Student: The target is phosphopantetheinyl transferase from Clostridium: MVKKIGNFNFIYVKDFYEISSIKIFHKLIKKENVIIIINSNETKNKFPIYKYLTYDETKKSKKYIRKEDRYNFHISHSIVNFLFMQWIGCEVEELPLKKGIFFKPYIDNDYQYKYNITHSKHCIAIIFSNLEVGIDVEYINRDIEHEVIIKGCFHKKEKERQLLNKIEFYRTWVAKEAYIKSIGKGLYKAIDTIYVEKELENYIQMYDEEEKVRQCVYIFEPFKNYIGGICINE

The starting binder is a nanobody: EVQLVESGGGLVQPGGSLTLSCAASGSTFSIDDMAWYRQAPGKKRELVAGINDEGDTFYMDSVKGRFTISRDNAKNSVYLQMNSLRAEDTAVYYCAAALGEGSGLYYWGQGTLVTVSS

Here is the predicted structure of the unmutated complex.
């Protein structure tokens, strides 16, 4: 199923055949953004496990304690690797998998395609774009002690506001994560240097005090009880 | 759920050495990336060093060659060996950790004070 919102093309996928048969990925990524969304509860035995993983990725997958997280790793990396194998015309061990200075993985390619992977519980999301991107999805855990997290790591302006309810917390959290991923710094960016300036229905505007920039993060619902965020770093 | 506990801070003379430790406890989660931050009085918290689950490291320029980050995945622990300490290294040092690639949750310790003074 394909769902288009603005320049975001959301493609809900149930098995690997849908990935391997999609002819228009190349055309879409050149001008717009492609987001692949998978419910990993519905994909048992429908995706290859090891065929499109490098040796190093296979070793890394085995460090996941939870089999659910390992499965999500296998599916997401297999899709990314398969698509780049087709676009570059190489075997999986020949993929130019690299890491940026702050360890964000990327695949060196002549099309300048960028990607980012996220998963939470049973939701897998992968974005492809010709711009630097970040994506994050989070399962809404009703038992989360979100006030402790806010006190521990959010900006003081956010600590000084009324306590966020759990939905507002997850919207803010995915926005911060998607932004941080889009700039390629991950953990090496202190999240208390970023705060929400303005919240709209489908967008959060944030200010980064270190970079002195404003950035919007698109907020979406991949599945019931999940919140997602996308940041395009133009 | 996950707790990070720093230790090893204290008072040391310029030119001295300290080793900071950070142990993760609680959750069954696999810890992916770990880092040390520091915050000096009146200054913003800054990244000092980071290490991923494969052992790749990053250092801020002012500590390169003096500090070494390392980790023991079996103990869920990260270490910061600090050599040739200077007065400007005086700060509260914080451990930080991320769970799993793509999850994005970050945990912080409560900090350990390092004072470099004669």
């Amino acid at each position: 199923m394909v769902k288009k919102i603005g320049n975001f093309n959301f493609i809900y996928v149930k098995d690997f055949y849908e990935i391997s048969s999609i002819k228009i990925f190349h055309k879409l990524i050149k001008k717009e953004n492609v987001i692949i969304i998978i419910n990993s509860n519905e994909t048992k035995n429908k995706f290859p496990i090891y065929k499109y993983l490098t040796y190093d990725e296979t070793k890394k997958s085995k460090k996941y304690i939870r089999k659910e997280d390992r499965y999500n790793f296998h599916i997401s990396h297999s899709i990314v690797n398969f698509l780049f194998m087709q676009w570059i015309g190489c075997e999986v061990e020949e993929l130019p998998l690299k890491k940026g200075i702050f360890f964000k993985p990327y695949i060196d390619n002549d099309y300048q395609y960028k990607y980012n992977i996220t998963h939470s519980k049973h939701c897998i999301a992968i974005i492809f774009s010709n711009l630097e991107v970040g994506i994050d999805v989070e399962y809404i855990n009703r038992d989360i002690e979100h006030e402790v997290i806010i006190k521990g790591c959010f900006h003081k302006k956010e600590k000084e506001r009324q306590l966020l309810n759990k939905i507002e917390f997850y919207r803010t959290w995915v926005a911060k994560e998607a932004y941080i991923k889009s700039i390629g710094k991950g953990l090496y960016k202190a999240i208390d240097t970023i705060y929400v300036e303005k919240e709209l229905e489908n967008y959060i505007q944030m200010y980064d005090e270190e970079e002195k920039v404003r950035q919007c993060v698109y907020i979406f619902e991949p599945f019931k009880n999940y919140i997602g965020g996308i940041c395009i770093n133009e | 759920e996950v707790q990070l506990v720093e230790s090893g801070g204290g008072l040391v003379q310029p030119g001295g050495s300290l080793t900071l430790s950070c142990a993760a406890s609680g959750s069954t989660f696999s810890i992916d990336d770990m880092a040390w931050y520091r915050q000096a009085p009146g200054k913003k918290r800054e990244l000092v060093a980071g290490i991923n689950d494969e052992g790749d490291t990053f250092y801020m320029d002012s500590v390169k060659g003096r500090f070494t980050i390392s980790r023991d995945n079996a103990k869920n622990s990260v270490y910061l060996q600090m050599n040739s300490l200077r007065a400007e290294d005086t700060a509260v040092y914080y451990c930080a950790a991320a769970l799993g690639e793509g999850s994005g949750l970050y945990y912080w310790g409560q900090g350990t004070l390092v004072t470099v003074s004669s």

With residues numbered sequentially along each chain, rather than by an antibody scheme, how does it sit?

Tutor: All structures and outcomes here are predictions, with no measured affinities behind them. The binder's Asp33, Ala35, Tyr37 and Leu47 gather around a target loop carrying Leu187 and Tyr188. CDR2 rests against target Phe102 and Phe103 and forms salt bridges with Lys99, while CDR3 reaches target His119, Trp173 and Glu177.

Student: What happens in the first trial, G50F?

Tutor: It ranks far worse. Binder Gly50, in CDR2, only grazes target Tyr188, and there may be little room for a side chain. The phenylalanine variant has no reliable pose, so its contacts cannot confirm that.

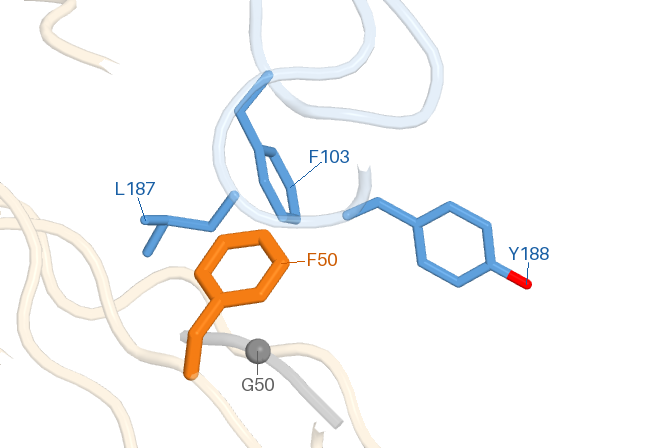
G50F near target Phe103, Leu187 and Tyr188, with the old residue gray, the new one orange and the target's residues blue. In every panel, a dashed line is a polar contact in that particular model; the description keeps to bonds found in a majority of the models.

Student: And G50W?

Tutor: The modelled interface deteriorates, so the start remains the baseline. Tryptophan reaches target Phe103 and Leu187, but the pose shifts. Although CDR3 gains contacts, binder Ala35, Tyr37 and Ile51 lose theirs with target Leu187, Ala190 and Tyr188, respectively. Accommodating the ring seems to disturb the grip on that loop.

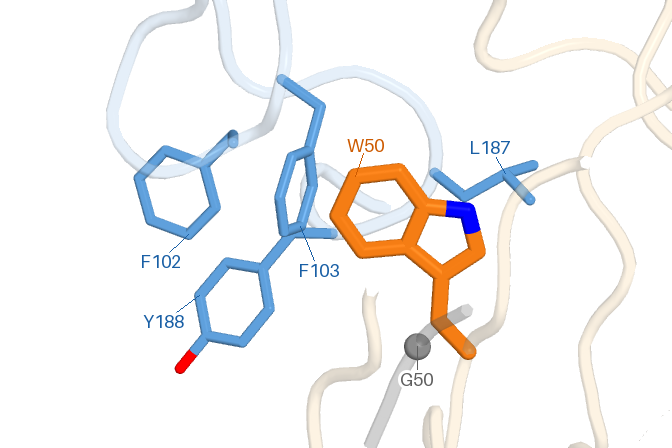
G50W with target Phe102, Phe103, Leu187 and Tyr188.

Student: What about Y106H in CDR3?

Tutor: It ranks better and becomes the baseline. Tyrosine lies against target Trp173, Glu177, Gly186 and Leu187. Histidine keeps all but the glycine contact and adds a hydrogen bond to Glu177, while binder Ala98 settles against target Leu187. A ring that can both pack and donate a hydrogen bond to the carboxylate probably suits this spot.

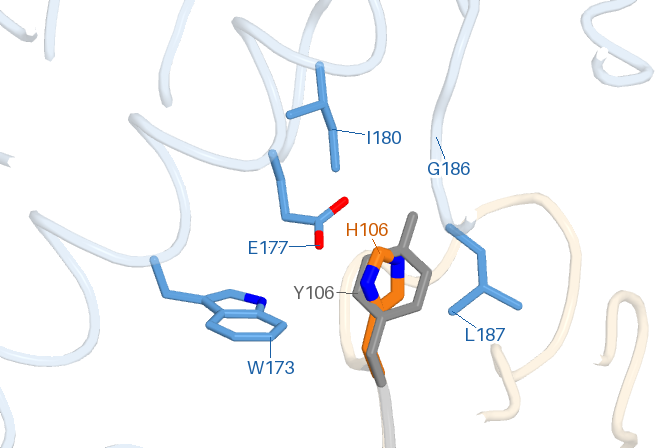
Y106H with target Trp173, Glu177 and Leu187.

Student: How do T28Q and G104H fare together?

Tutor: The ranking is about level, and neither is kept. In CDR1, glutamine turns a light touch on target Arg66 into a hydrogen bond. In CDR3, glycine's backbone hydrogen bonds to target Glu138 and Trp173 give way to glancing histidine contacts. Gains and losses may cancel.

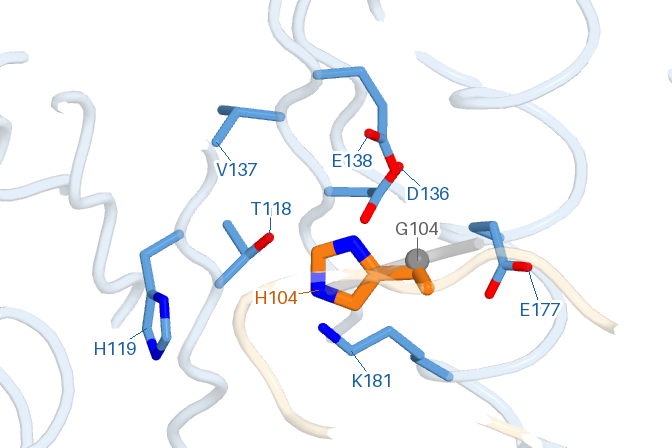
G104H with target Thr118, Asp136, Glu138 and Glu177.

Student: What of D33L with L105I?

Tutor: Again there is little change, and the baseline stays. Binder Asp33 in CDR1 contacts target Tyr188, and leucine adds Leu187. At CDR3 position 105, isoleucine retains target Trp173 and adds Glu138. The extra contacts bring no evident benefit.

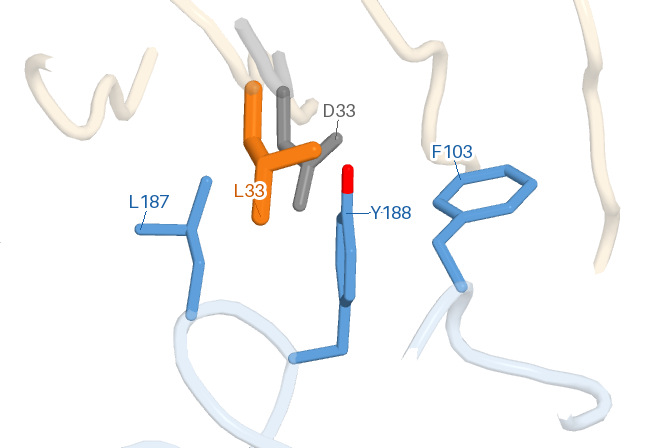
D33L with target Phe103, Leu187 and Tyr188.

Student: What does H106F do?

Tutor: The modelled interface deteriorates sharply. Phenylalanine still meets target Trp173 and Leu187 and adds Ile191, but it cannot make histidine's hydrogen bond to Glu177. Binder Ser30 and Asp32 also lose contacts, though others appear elsewhere. This suggests that an aromatic ring alone cannot replace histidine.

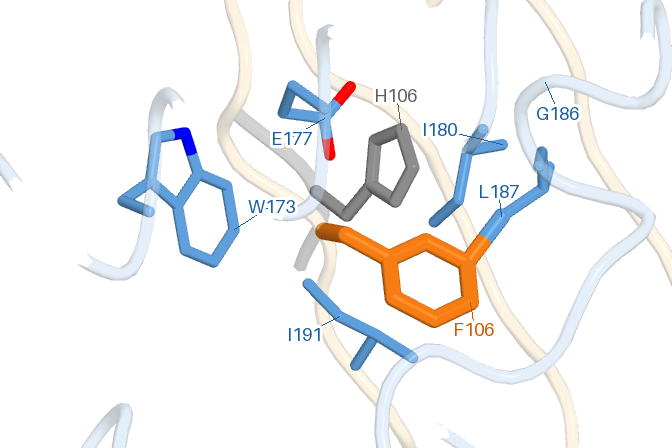
H106F with target Trp173, Glu177, Leu187 and Ile191.

Student: And the trial pairing N52M with E54D?

Tutor: That pair ranks worse. Both CDR2 positions keep their target partners, Phe103 for position 52 and Lys99 for 54. However, the pose shifts, and binder Asp33 and Met34 lose contacts with target Tyr188, while binder Asp32 loses its salt bridge to target Lys60. The shift may be the cost, but neither mutation can be singled out.

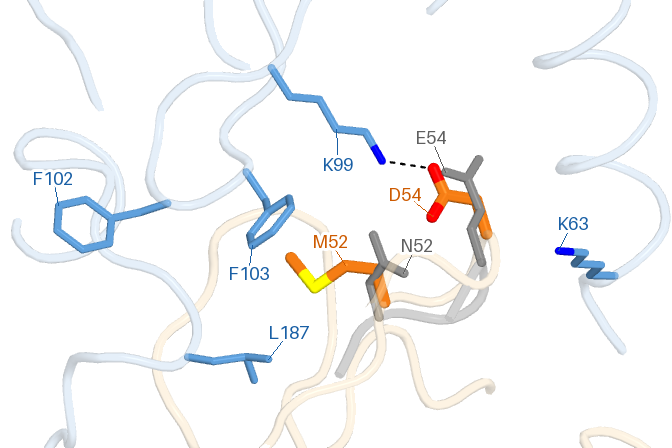
N52M and E54D with target Lys99, Phe102 and Phe103.

Student: How about F58L with G102A?

Tutor: The modelled interface improves, and both mutations join the baseline. In CDR2, leucine covers target Phe102, Phe103 and Tyr188, as phenylalanine does. In CDR3, alanine trades glycine's backbone hydrogen bonds with target Thr118 and His119 for packing against Asp69. Salt bridges also form from binder Arg45 to target Asp192 and from binder Asp53 to target Lys60. The overall fit may be better, though neither mutation is tested alone.

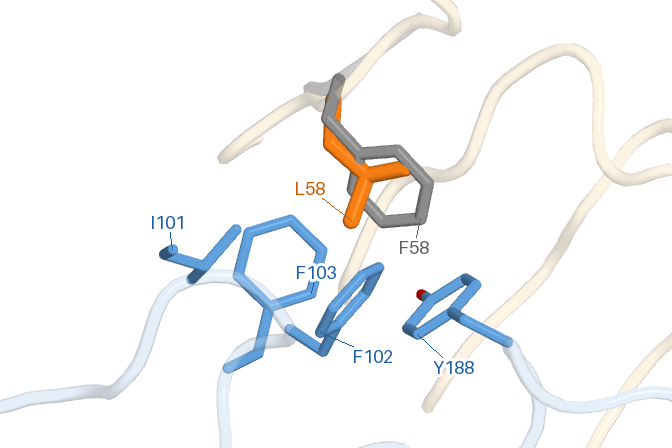
F58L with target Ile101, Phe102, Phe103 and Tyr188.

Student: What follows from N52L?

Tutor: A worse ranking. Leucine keeps asparagine's contact with target Phe103 and adds Lys99, while binder Asp53 switches its salt bridge from target Lys60 to Lys63. A small polar residue may suit these charged surroundings better, which would also fit the methionine trial.

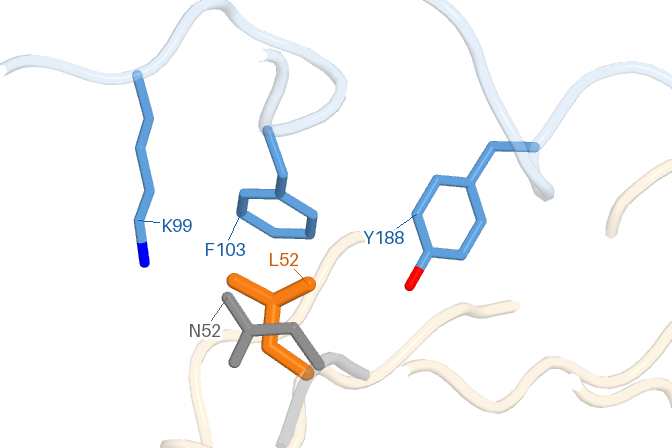
N52L with target Lys99, Phe103 and Tyr188.

Student: And F29I in CDR1?

Tutor: It makes essentially no difference and is not carried forward. Either side chain rests against target Arg66, so that contact apparently needs no aromatic ring.

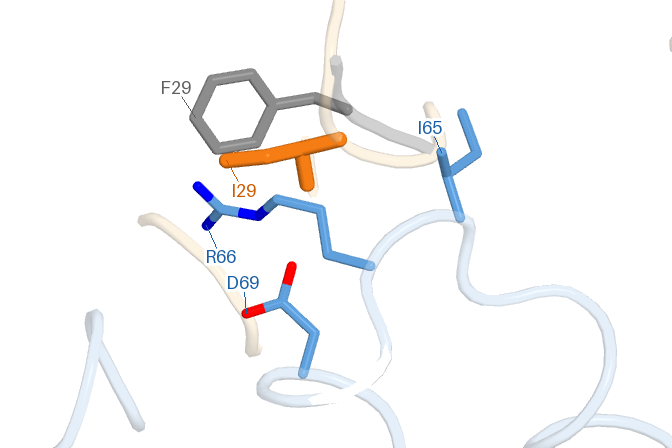
F29I with target Ile65, Arg66 and Asp69.

Student: How does G50L compare?

Tutor: It ranks much worse. Where glycine just brushes target Tyr188, leucine presses against Phe103 and Leu187. Meanwhile, binder Phe29 leaves target Arg66, and binder Ser30 loses its hydrogen bonds to the target backbone. All three replacements suggest that bulk here upsets the wider fit, although the penalty does not simply follow size.

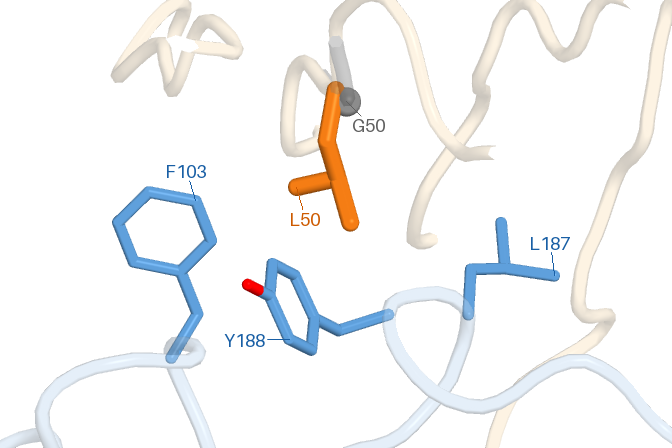
G50L with target Phe103, Leu187 and Tyr188.

Student: What about S103V in CDR3?

Tutor: The modelled interface deteriorates. Serine and valine both only skim target His119 and Glu138, so the local contacts do not explain it. Binder Leu105 does lose target Phe169, perhaps through a small loop adjustment.

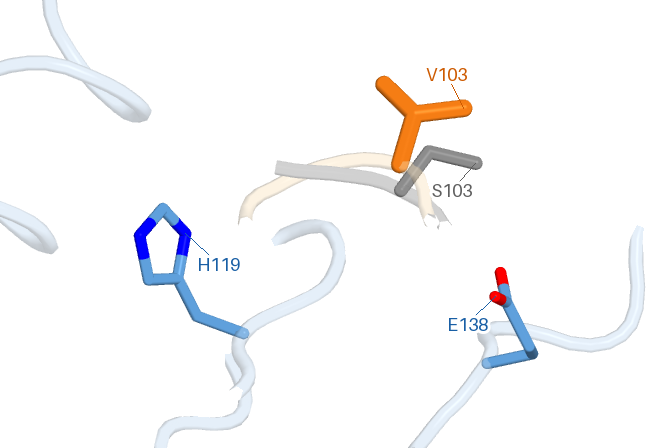
S103V with target His119 and Glu138.

Student: What happens with E101Y?

Tutor: This mutation ranks worse. In CDR3, Glu101 hydrogen bonds to target His77, nestles against His77, Ile117 and His119, and pairs backbones with His119. Tyrosine gives all that up to touch target Pro105, and binder Ala102 and Leu105 lose contacts too. Glutamate probably anchors the loop in a polar site that the larger ring fits poorly.

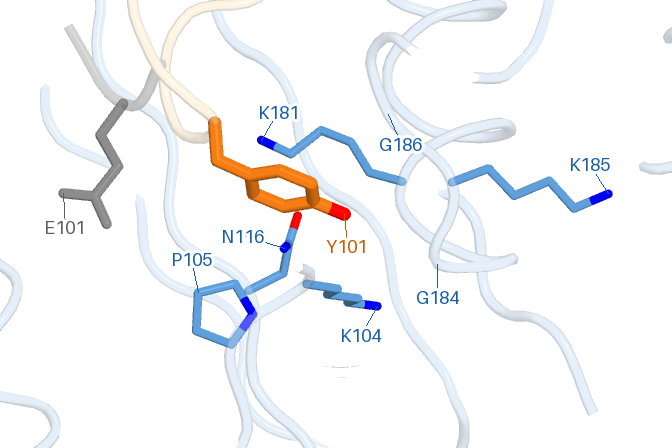
E101Y, with the old binder laid onto the new pose, near target Lys104, Pro105 and Asn116.

Student: And H106T?

Tutor: It also falls below the baseline. Threonine keeps contact with target Trp173 and Leu187, but the hydrogen bond to Glu177 disappears, as does the contact between binder Leu105 and target Phe169. Of the four residues tried here, only histidine makes that bond, which plausibly explains its advantage.

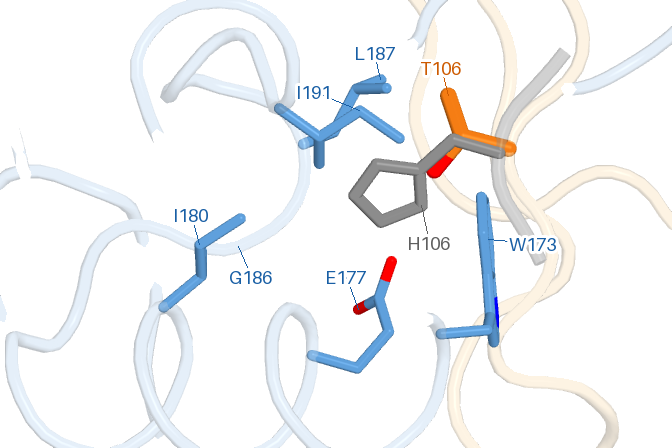
H106T with target Trp173, Glu177 and Leu187.

Student: What do S30R and T57S do together?

Tutor: The ranking hardly moves, and the baseline stands. In CDR1, arginine replaces serine's hydrogen bonds to the backbone of target Lys63 and Ile65 with packing against Lys60 and Lys63. That brings positive charges together, and binder Asp32 loses its salt bridge, so the new packing may merely offset the costs. In CDR2, position 57 makes only faint contact with target Phe103 either way.

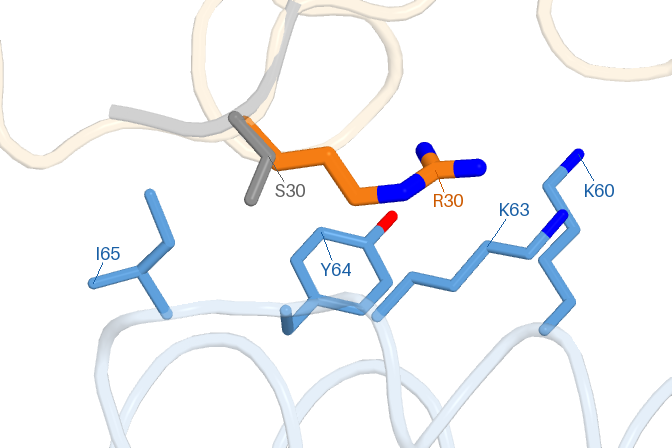
S30R with target Lys60, Lys63, Tyr64 and Ile65.

Student: Which design is best overall?

Tutor: The one carrying Y106H, F58L and G102A, which ranks far better than the start and has a confidently predicted interface: EVQLVESGGGLVQPGGSLTLSCAASGSTFSIDDMAWYRQAPGKKRELVAGINDEGDTLYMDSVKGRFTISRDNAKNSVYLQMNSLRAEDTAVYYCAAALGEASGLHYWGQGTLVTVSS

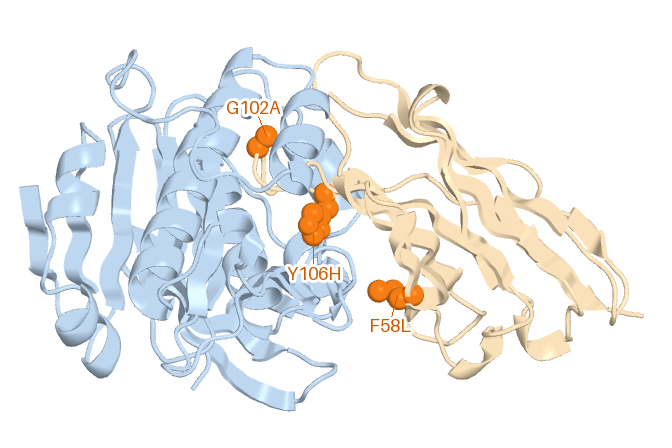
The final complex, with the target pale blue, the binder pale orange and the side chains changed by Y106H, F58L and G102A as orange spheres.

Student: So what does this target want from a binder?

Tutor: The predictions favor a close fit around target Leu187 and Tyr188, supplied by binder Asp33, Ala35, Tyr37 and Leu47, with glycine at 50. In CDR3, they favor well-placed polar side chains: histidine at 106 for target Glu177, and glutamate at 101 for target His77 and His119. Leucine at binder position 58, against the target's aromatic patch, is favored together with alanine at 102. The best design also keeps acidic residues facing target Lys60 and Lys99.

The predictions argue against bulk at binder position 50, hydrophobic replacements for binder Asn52 or Ser103, and surrendering the hydrogen bonds at 101 or 106. Extra packing alone is no reliable gain, especially when it disturbs contacts elsewhere.